Shaping a nanobody against CheW

Our starting design is a nanobody, modelled with its three CDR loops resting against the strands and neighbouring loops of the chemotaxis protein CheW from Xanthomonas perforans. Every structure and every change in binding here is a computer prediction, not an experimental observation. Residues are numbered sequentially along each chain, not by an antibody scheme.

The target: LDVMPGDADVAAQYLTFQLDGETFATSILGIREIIQYRAPTPVPSMPDCVRGVINLRGAVVPVVDLQSRLGRADSTIGKRSCIVIVASEQAQGTQVIGVLVDAVNAVIEQAEQDIEAA

The starting nanobody: QVQLQESGGGLVQAGGSLRLTCALSERNSLILALGWFRQPPGKEREFVASLEVYSGDTHYTDSVKGRFTISRDNAENTLYLQMNSLKTEDTAVYYCAAGYLATGRRPSDYNYWGQGTQVTVSS

In silico complex, binder last:
């Protein structure tokens, strides 16, 4: 996994997670926190992949069903379901969103890129 | 670096209870698992219990199921092990651990360790 070409000085860290039995990875750089699933409040005017909103310490945070966003069936909520809180860069500034995933599995490091500088 | 410090160990009669506490030095949102291990006299460190941080899911080794409860206080960044109905075979040094693998059950699955607290159960 290559995060940034030419960034050989820093070991990159990735969060691995599950969607419908498949493992995905994303850089931790945009992750603000991870929380246990809480049922979002539906908002009728939002895109289909948006399950609704949650109140996160007073802020209204939309919750995107990532499986649905990728064109798949809606996620089934289970006891390992989590919401990953991420910063999303938008034209109007930074937006914080929640990303619904079936589980978070591991944090891994991609250190092999640091060795190539020699 | 996350530092962990156990407390609450001691000497207790069989059938008694103890509550172990593990203070974590900092919040690290990337810690996915918290666990308790123990090292009985003359034996290797063995798994006792784990908690998957963001799901709340717990797992216990068979010999402690129904007697031990792992829990945490997120506000105080503290992990607990409530040990009830203690038996002499529960005598061990108990360690808390934190790791990057959500379902870790082996010592090698954990990245940070406390120094241990002695639990001695007398007959």
């Amino acid at each position: 996994l290559d995060v940034m070409p030419g960034d050989a000085d820093v070991a990159a860290q990735y969060l691995t997670f599950q969607l419908d039995g498949e493992t995905f990875a994303t850089s931790i750089l945009g992750i603000r926190e991870i929380i246990q699933y809480r049922a979002p409040t539906p908002v009728p005017s939002m895109p289909d992949c948006v399950r609704g909103v949650i109140n996160l310490r007073g802020a209204v945070v939309p919750v995107v069903d990532l499986q649905s966003r990728l064109g798949r069936a809606d996620s089934t909520i289970g006891k390992r379901s989590c919401i990953v809180i991420v910063a999303s860069e938008q034209a109007q500034g930074t937006q914080v969103i929640g990303v619904l995933v079936d589980a978070v599995n591991a944090v891994i490091e991609q250190a092999e890129q640091d060795i190539e500088a020699a | 670096q996350v530092q962990l410090q156990e407390s609450g160990g001691g000497l207790v009669q069989a059938g008694g209870s103890l509550r172990l506490t593990c203070a974590l030095s900092e919040r690290n949102s990337l810690i996915l698992a918290l666990g308790w291990f123990r090292q009985p006299p003359g034996k290797e460190r063995e798994f006792v219990a784990s908690l998957e941080v963001y799901s709340g899911d717990t797992h216990y080794t068979d010999s402690v199921k129904g007697r031990f409860t792992i829990s945490r206080d997120n506000a105080e960044n503290t992990l607990y092990l409530q040990m009830n109905s203690l038996k002499t075979e529960d005598t061990a040094v108990y360690y808390c651990a934190a790791g990057y693998l959500a379902t870790g059950r082996r010592p090698s699955d954990y990245n940070y360790w406390g120094q241990g607290t002695q639990v001695t159960v007398s007959s």

In CDR1, Leu30 lies against the target's Ile28 and Val107, and Leu32 against Ala106. In CDR2, Tyr54 covers the target's Ile34 and Ile35, Ser55 hydrogen-bonds to Gln36 through backbone, and Glu52 and Asp57 form salt bridges with Arg80 and Lys79 respectively. In CDR3, Tyr100 and Ala102 pair backbone to backbone with the target's Val107 and Asn105.

Each round mutates the nanobody and compares the result with the best design so far, which we call the template.

We begin with L101P, which is predicted to impair binding severely. Leu101 only grazes the target's Asn105 and Ala106, yet with proline there the nanobody has no reliable placement. Its neighbours on both sides make backbone hydrogen bonds to the target, so proline's constrained ring probably distorts a stretch that needs to keep its shape.

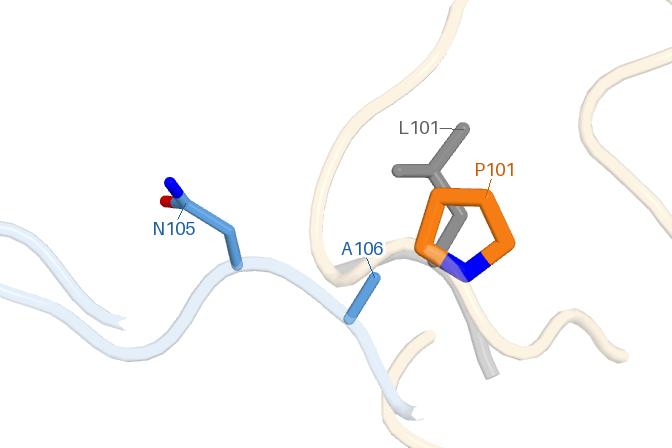
L101P beside the target's Asn105 and Ala106, with the old side chain gray, the new one orange and target residues blue. The close-ups each come from a single predicted structure, whose polar contacts are dashed; the text counts only contacts that most of the models share.

Round two, L32Y+L101I, is predicted to be very harmful. The binder's Leu32 had rested on the target's Ala106, with Leu101 marginally involved, and now no convincing complex emerges. Tyrosine adds bulk and isoleucine branches close to the backbone, but this round cannot tell us which matters.

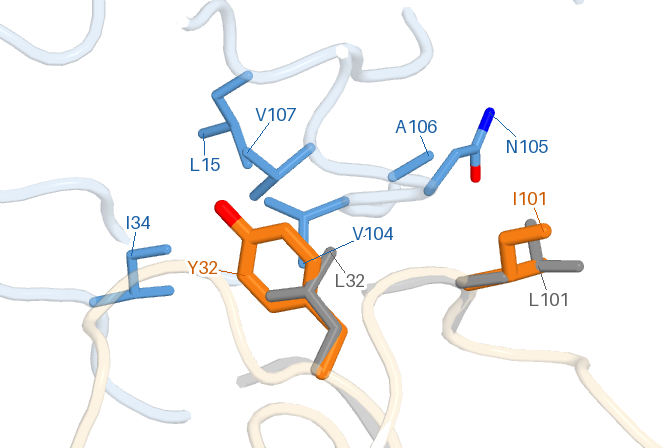
L32Y+L101I overlaid on the template's pose, near the target's Leu15, Ile34 and Val104 to Val107.

Next comes A102I, and it is predicted to impair binding. Isoleucine keeps alanine's backbone hydrogen bond and contact with the target's Asn105, and the binder's Tyr54 even gains a hydrogen bond to the backbone of Ile34. The contacts don't explain the loss, though a branched side chain may sit less comfortably here.

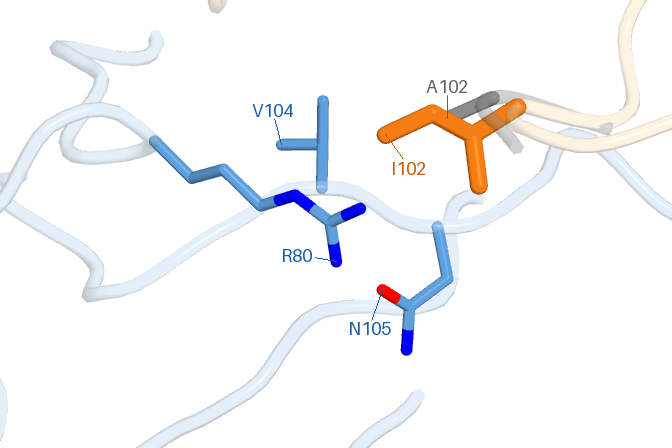
A102I with the target's Arg80, Val104 and Asn105.

In round four, S29W+D57P is predicted to improve binding. Ser29 had merely brushed the target's Arg32 and Ile34, whereas tryptophan spreads across Ile28, Ile31 and Ile34. Meanwhile, proline gives up Asp57's salt bridge and only skims Lys79 and Arg80. Burying those isoleucines under a broad ring plausibly outweighs the lost charge pair, although neither mutation is tested alone. Both enter the template.

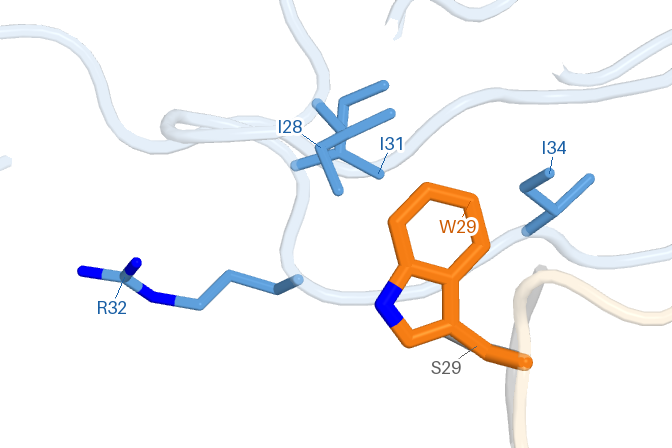
S29W with the target's Ile28, Ile31, Arg32 and Ile34.

With Y54D, the prediction is that binding is badly impaired. Tyr54 had been lying on the target's Ile34, and the aspartate variant finds no dependable pose. A short, charged side chain is likely a poor cover for a hydrophobic surface, since it must shed water with little in return.

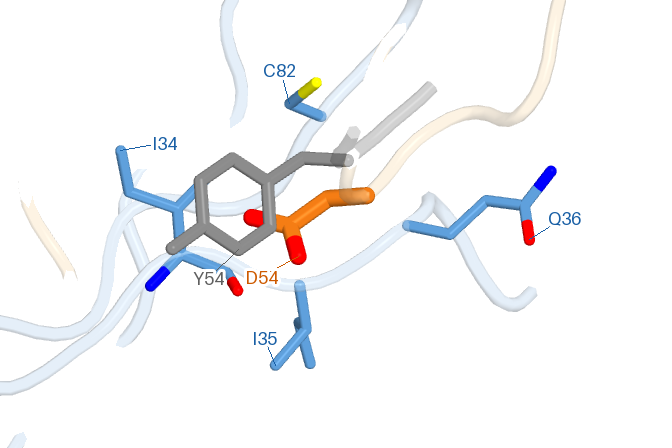
Y54D overlaid on the template's pose, near the target's Ile34, Ile35, Gln36 and Cys82.

Round six brings T103Q, which is predicted to be helpful. Threonine scarcely reaches the target's Arg80, while the longer glutamine settles against it. The benefit seems to come from that extra reach, as no new hydrogen bond appears. Gln103 joins Trp29 and Pro57 in the template.

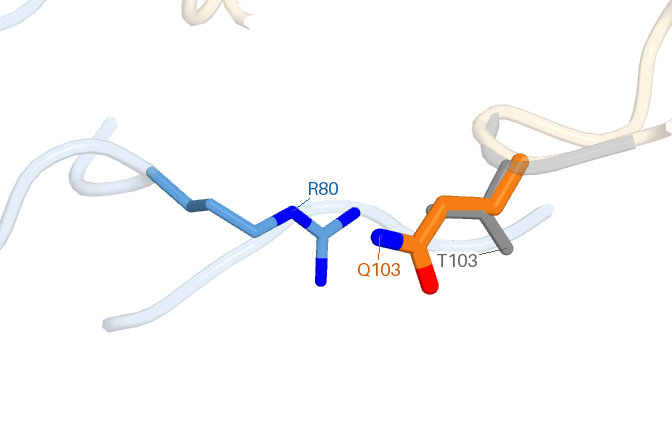
T103Q beside the target's Arg80.

The pair Y54N+Y100A is predicted to do great harm. Asn54 leaves the target's Ile34 and makes only a glancing contact with Val104. Ala100 retains the backbone bond and contact with Val107, but the nanobody shifts, and its Leu30 comes off the target's Ile28. Two aromatic rings disappear together, so we cannot divide the blame.

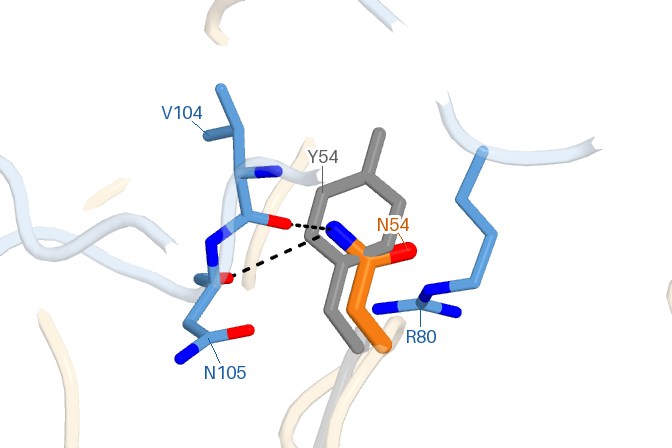
Y54N near the target's Arg80, Val104 and Asn105, with the old binder overlaid on the new pose.

Round eight takes L32Y by itself, and it is predicted to impair binding sharply. In the current template, the binder's Leu32 nestles against the target's Val104, Ala106 and Val107; with tyrosine, the complex cannot be placed with confidence. The space probably fits a leucine but not a long, rigid ring. This mutation could therefore account for round two, leaving the effect of L101I unknown.

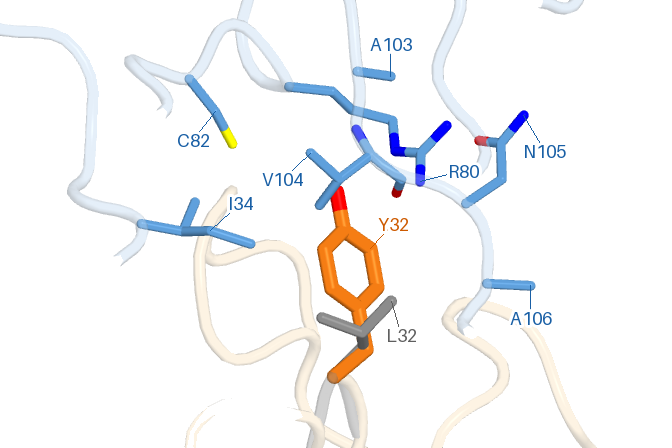
L32Y overlaid on the template's pose, among the target's Ile34, Arg80, Cys82 and Ala103 to Ala106.

Now Y54L, which is predicted to be harmful. Leucine stays on the target's Ile34 and adds Cys82 and Val104, while the binder's Trp29 picks up Glu33. Elsewhere, however, the binder's Leu32 loses Val107, and Glu52 and Gln103 no longer lie snugly against Arg80. Hydrophobic character seems to preserve the complex better than aspartate does, but tyrosine's shape may be what lets the surrounding residues seat properly.

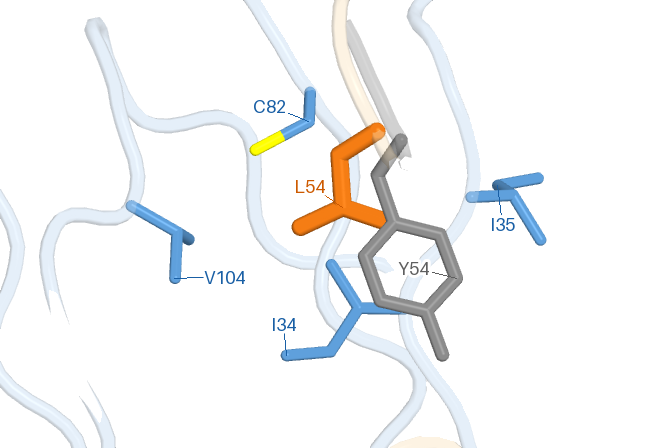
Y54L with the target's Ile34, Ile35, Cys82 and Val104.

At the same position, Y54Q is predicted to impair binding heavily. The ring that covered the target's Ile34 gives way to a flexible amide, and no trustworthy pose remains. Since a neutral polar residue fares poorly as well, aspartate's charge is unlikely to be the whole story. The site appears to want a broad, largely nonpolar surface.

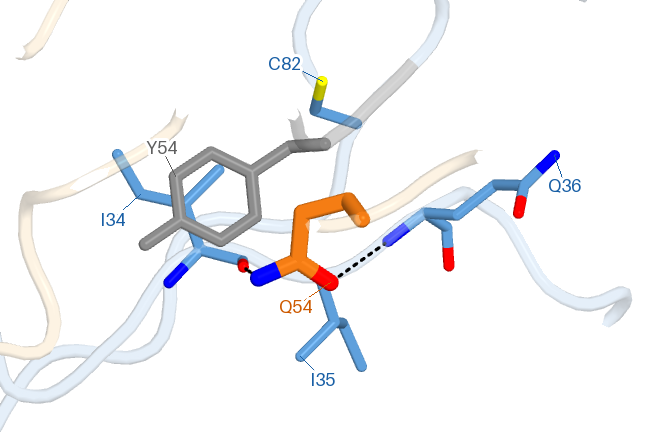
Y54Q overlaid on the template's pose, near the target's Ile34, Ile35, Gln36 and Cys82.

For round eleven we have Y100M, predicted to be strongly harmful. Methionine makes the same backbone hydrogen bond as tyrosine and still touches the target's Val107, so the contacts alone give no explanation. Perhaps a flexible chain cannot supply the flat surface, or the support for CDR3, that a ring provides.

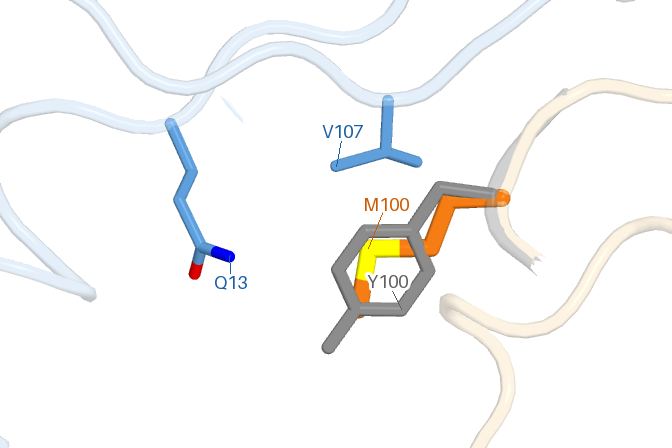
Y100M with the target's Gln13 and Val107.

P57K, in round twelve, is predicted to impair binding greatly. The binder's Pro57 by now leans on the target's Lys79, and lysine leaves the pose uncertain. A positive charge facing Lys79 and Arg80 would plausibly be repelled, a problem that neither proline nor the original aspartate has. Losing proline's rigidity may add to the cost.

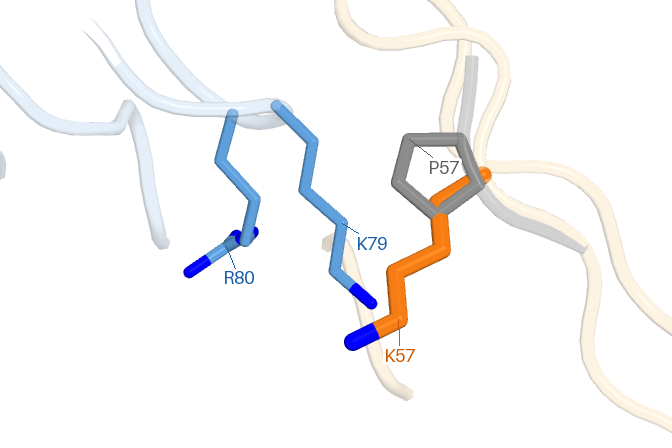
P57K overlaid on the template's pose, beside the target's Lys79 and Arg80.

Then Y100I+A102Y is predicted to be highly harmful. These are the binder positions that pair with the backbone of the target's Val107 and Asn105, and the variant has no credible docked arrangement. Removing the ring at 100 and enlarging 102 both echo earlier setbacks, so either or both could be responsible.

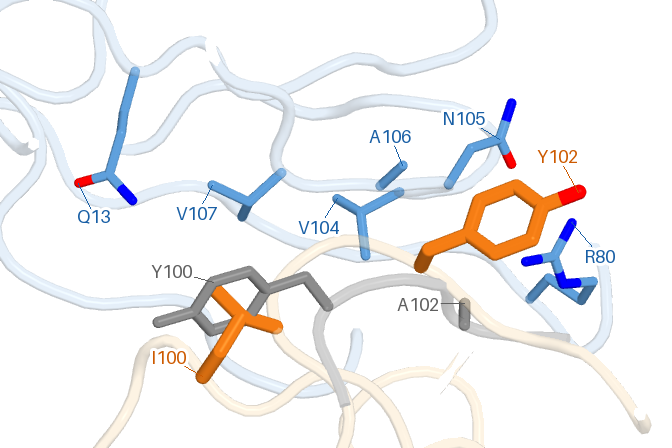
Y100I+A102Y overlaid on the template's pose, near the target's Gln13, Arg80 and Val104 to Val107.

In round fourteen, G56D is predicted to improve binding. Glycine had no lasting contact, but aspartate rests against the target's Lys79 and forms a backbone-to-backbone hydrogen bond with it. Other binder residues gain too: Trp29 reaches the target's Glu33, Tyr54 reaches Ile35, and Pro57 reaches Arg80. No salt bridge appears for Asp56, so the gain may reflect a better-seated CDR2, helped by negative charge near a basic patch. We carry Asp56 into the template.

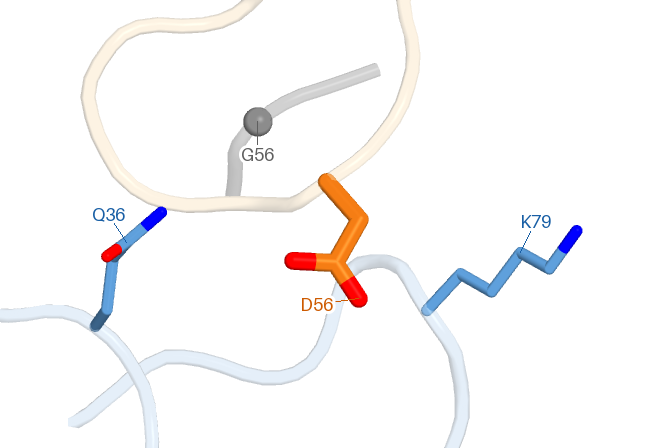
G56D with the target's Gln36 and Lys79.

Y100W is predicted to be harmless, leaving binding about where it was. Tryptophan preserves the backbone bond and contact with the target's Val107 and extends to Glu109, while the binder's Pro57 slips off Lys79. Set beside methionine, this suggests that a large aromatic ring is what suits the position. With no clear gain, the template keeps Tyr100.

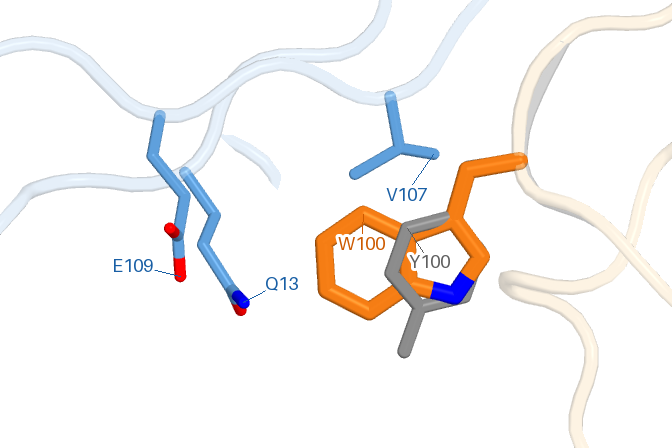
Y100W with the target's Gln13, Val107 and Glu109.

Round sixteen combines S55E+Y100V and is predicted to impair binding drastically. Ser55 had sat against the target's Arg80 and Tyr100 against Val107; the variant has no well-defined pose. Glutamate might seem a natural partner for arginine, but it arrives together with the loss of the ring at 100, so its own effect remains open.

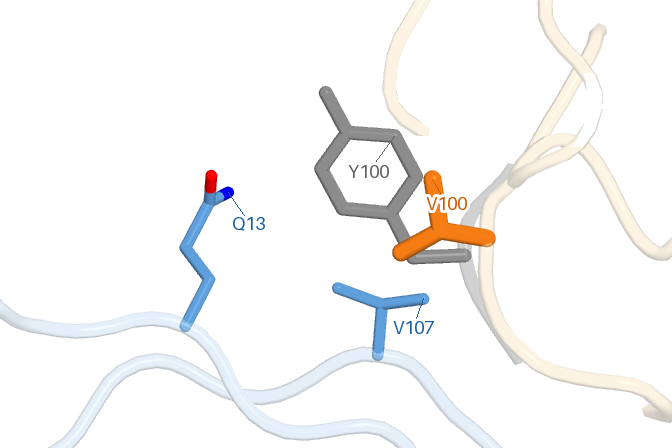
Y100V overlaid on the template's pose, near the target's Gln13 and Val107.

A large loss is also predicted for L32Q+Y100F, making it a very harmful pair. The binder's Leu32 had contacted the target's Val104, Ala106 and Val107, and Tyr100 had paired with Val107, but the mutant cannot be reliably positioned. Phenylalanine keeps a ring, so suspicion falls on a polar glutamine in a nonpolar spot. Still, phenylalanine is never tested alone, and the missing hydroxyl could matter.

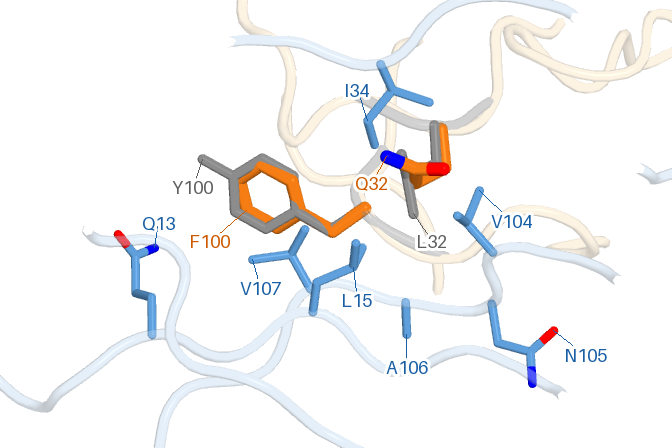
L32Q+Y100F overlaid on the template's pose, near the target's Gln13, Leu15, Ile34 and Val104 to Val107.

That leaves the round fourteen template as the overall best. It carries S29W+G56D+D57P+T103Q, has a confidently modelled interface, and is predicted to bind far better than the starting nanobody.

Its sequence: QVQLQESGGGLVQAGGSLRLTCALSERNWLILALGWFRQPPGKEREFVASLEVYSDPTHYTDSVKGRFTISRDNAENTLYLQMNSLKTEDTAVYYCAAGYLAQGRRPSDYNYWGQGTQVTVSS

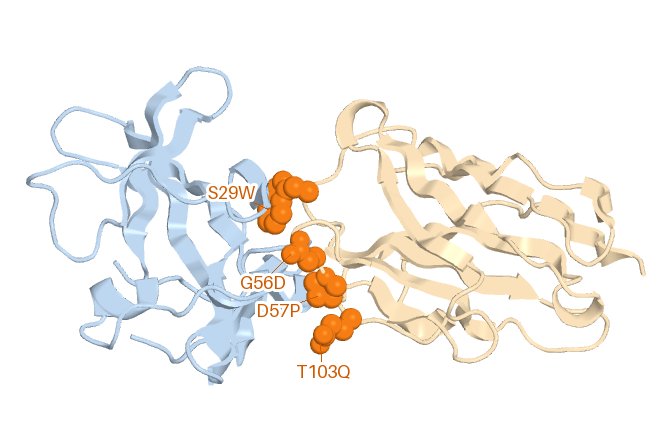
The whole final complex, with the target pale blue, the nanobody pale orange and the side chains that differ from the start as orange spheres.

So what does this target want? Over its hydrophobic patch at Ile28, Ile31, Ile34 and Ile35, the predictions favor broad rings on the binder: tyrosine at 54 and, judging from a paired mutation, tryptophan at 29, with Leu30 alongside. Leucine at 54 falls short, and aspartate or glutamine falls much further.

Along the target's strand from Val104 to Val107, they favor intact backbone pairing through binder positions 100 and 102, with tyrosine or tryptophan at 100, a small alanine at 102, and leucine at 32. They argue against methionine at 100, proline at 101, isoleucine at 102 and tyrosine at 32.

Around the target's Lys79 and Arg80, the predictions favor acidic or neutral binder residues: Glu52 for its salt bridge, Ser55, Asp56 and Pro57 lying close, and Gln103 reaching in from CDR3. Lysine at 57 is to be avoided. Overall, they favor giving underused positions something to touch while preserving the rings and backbone pairing already in place.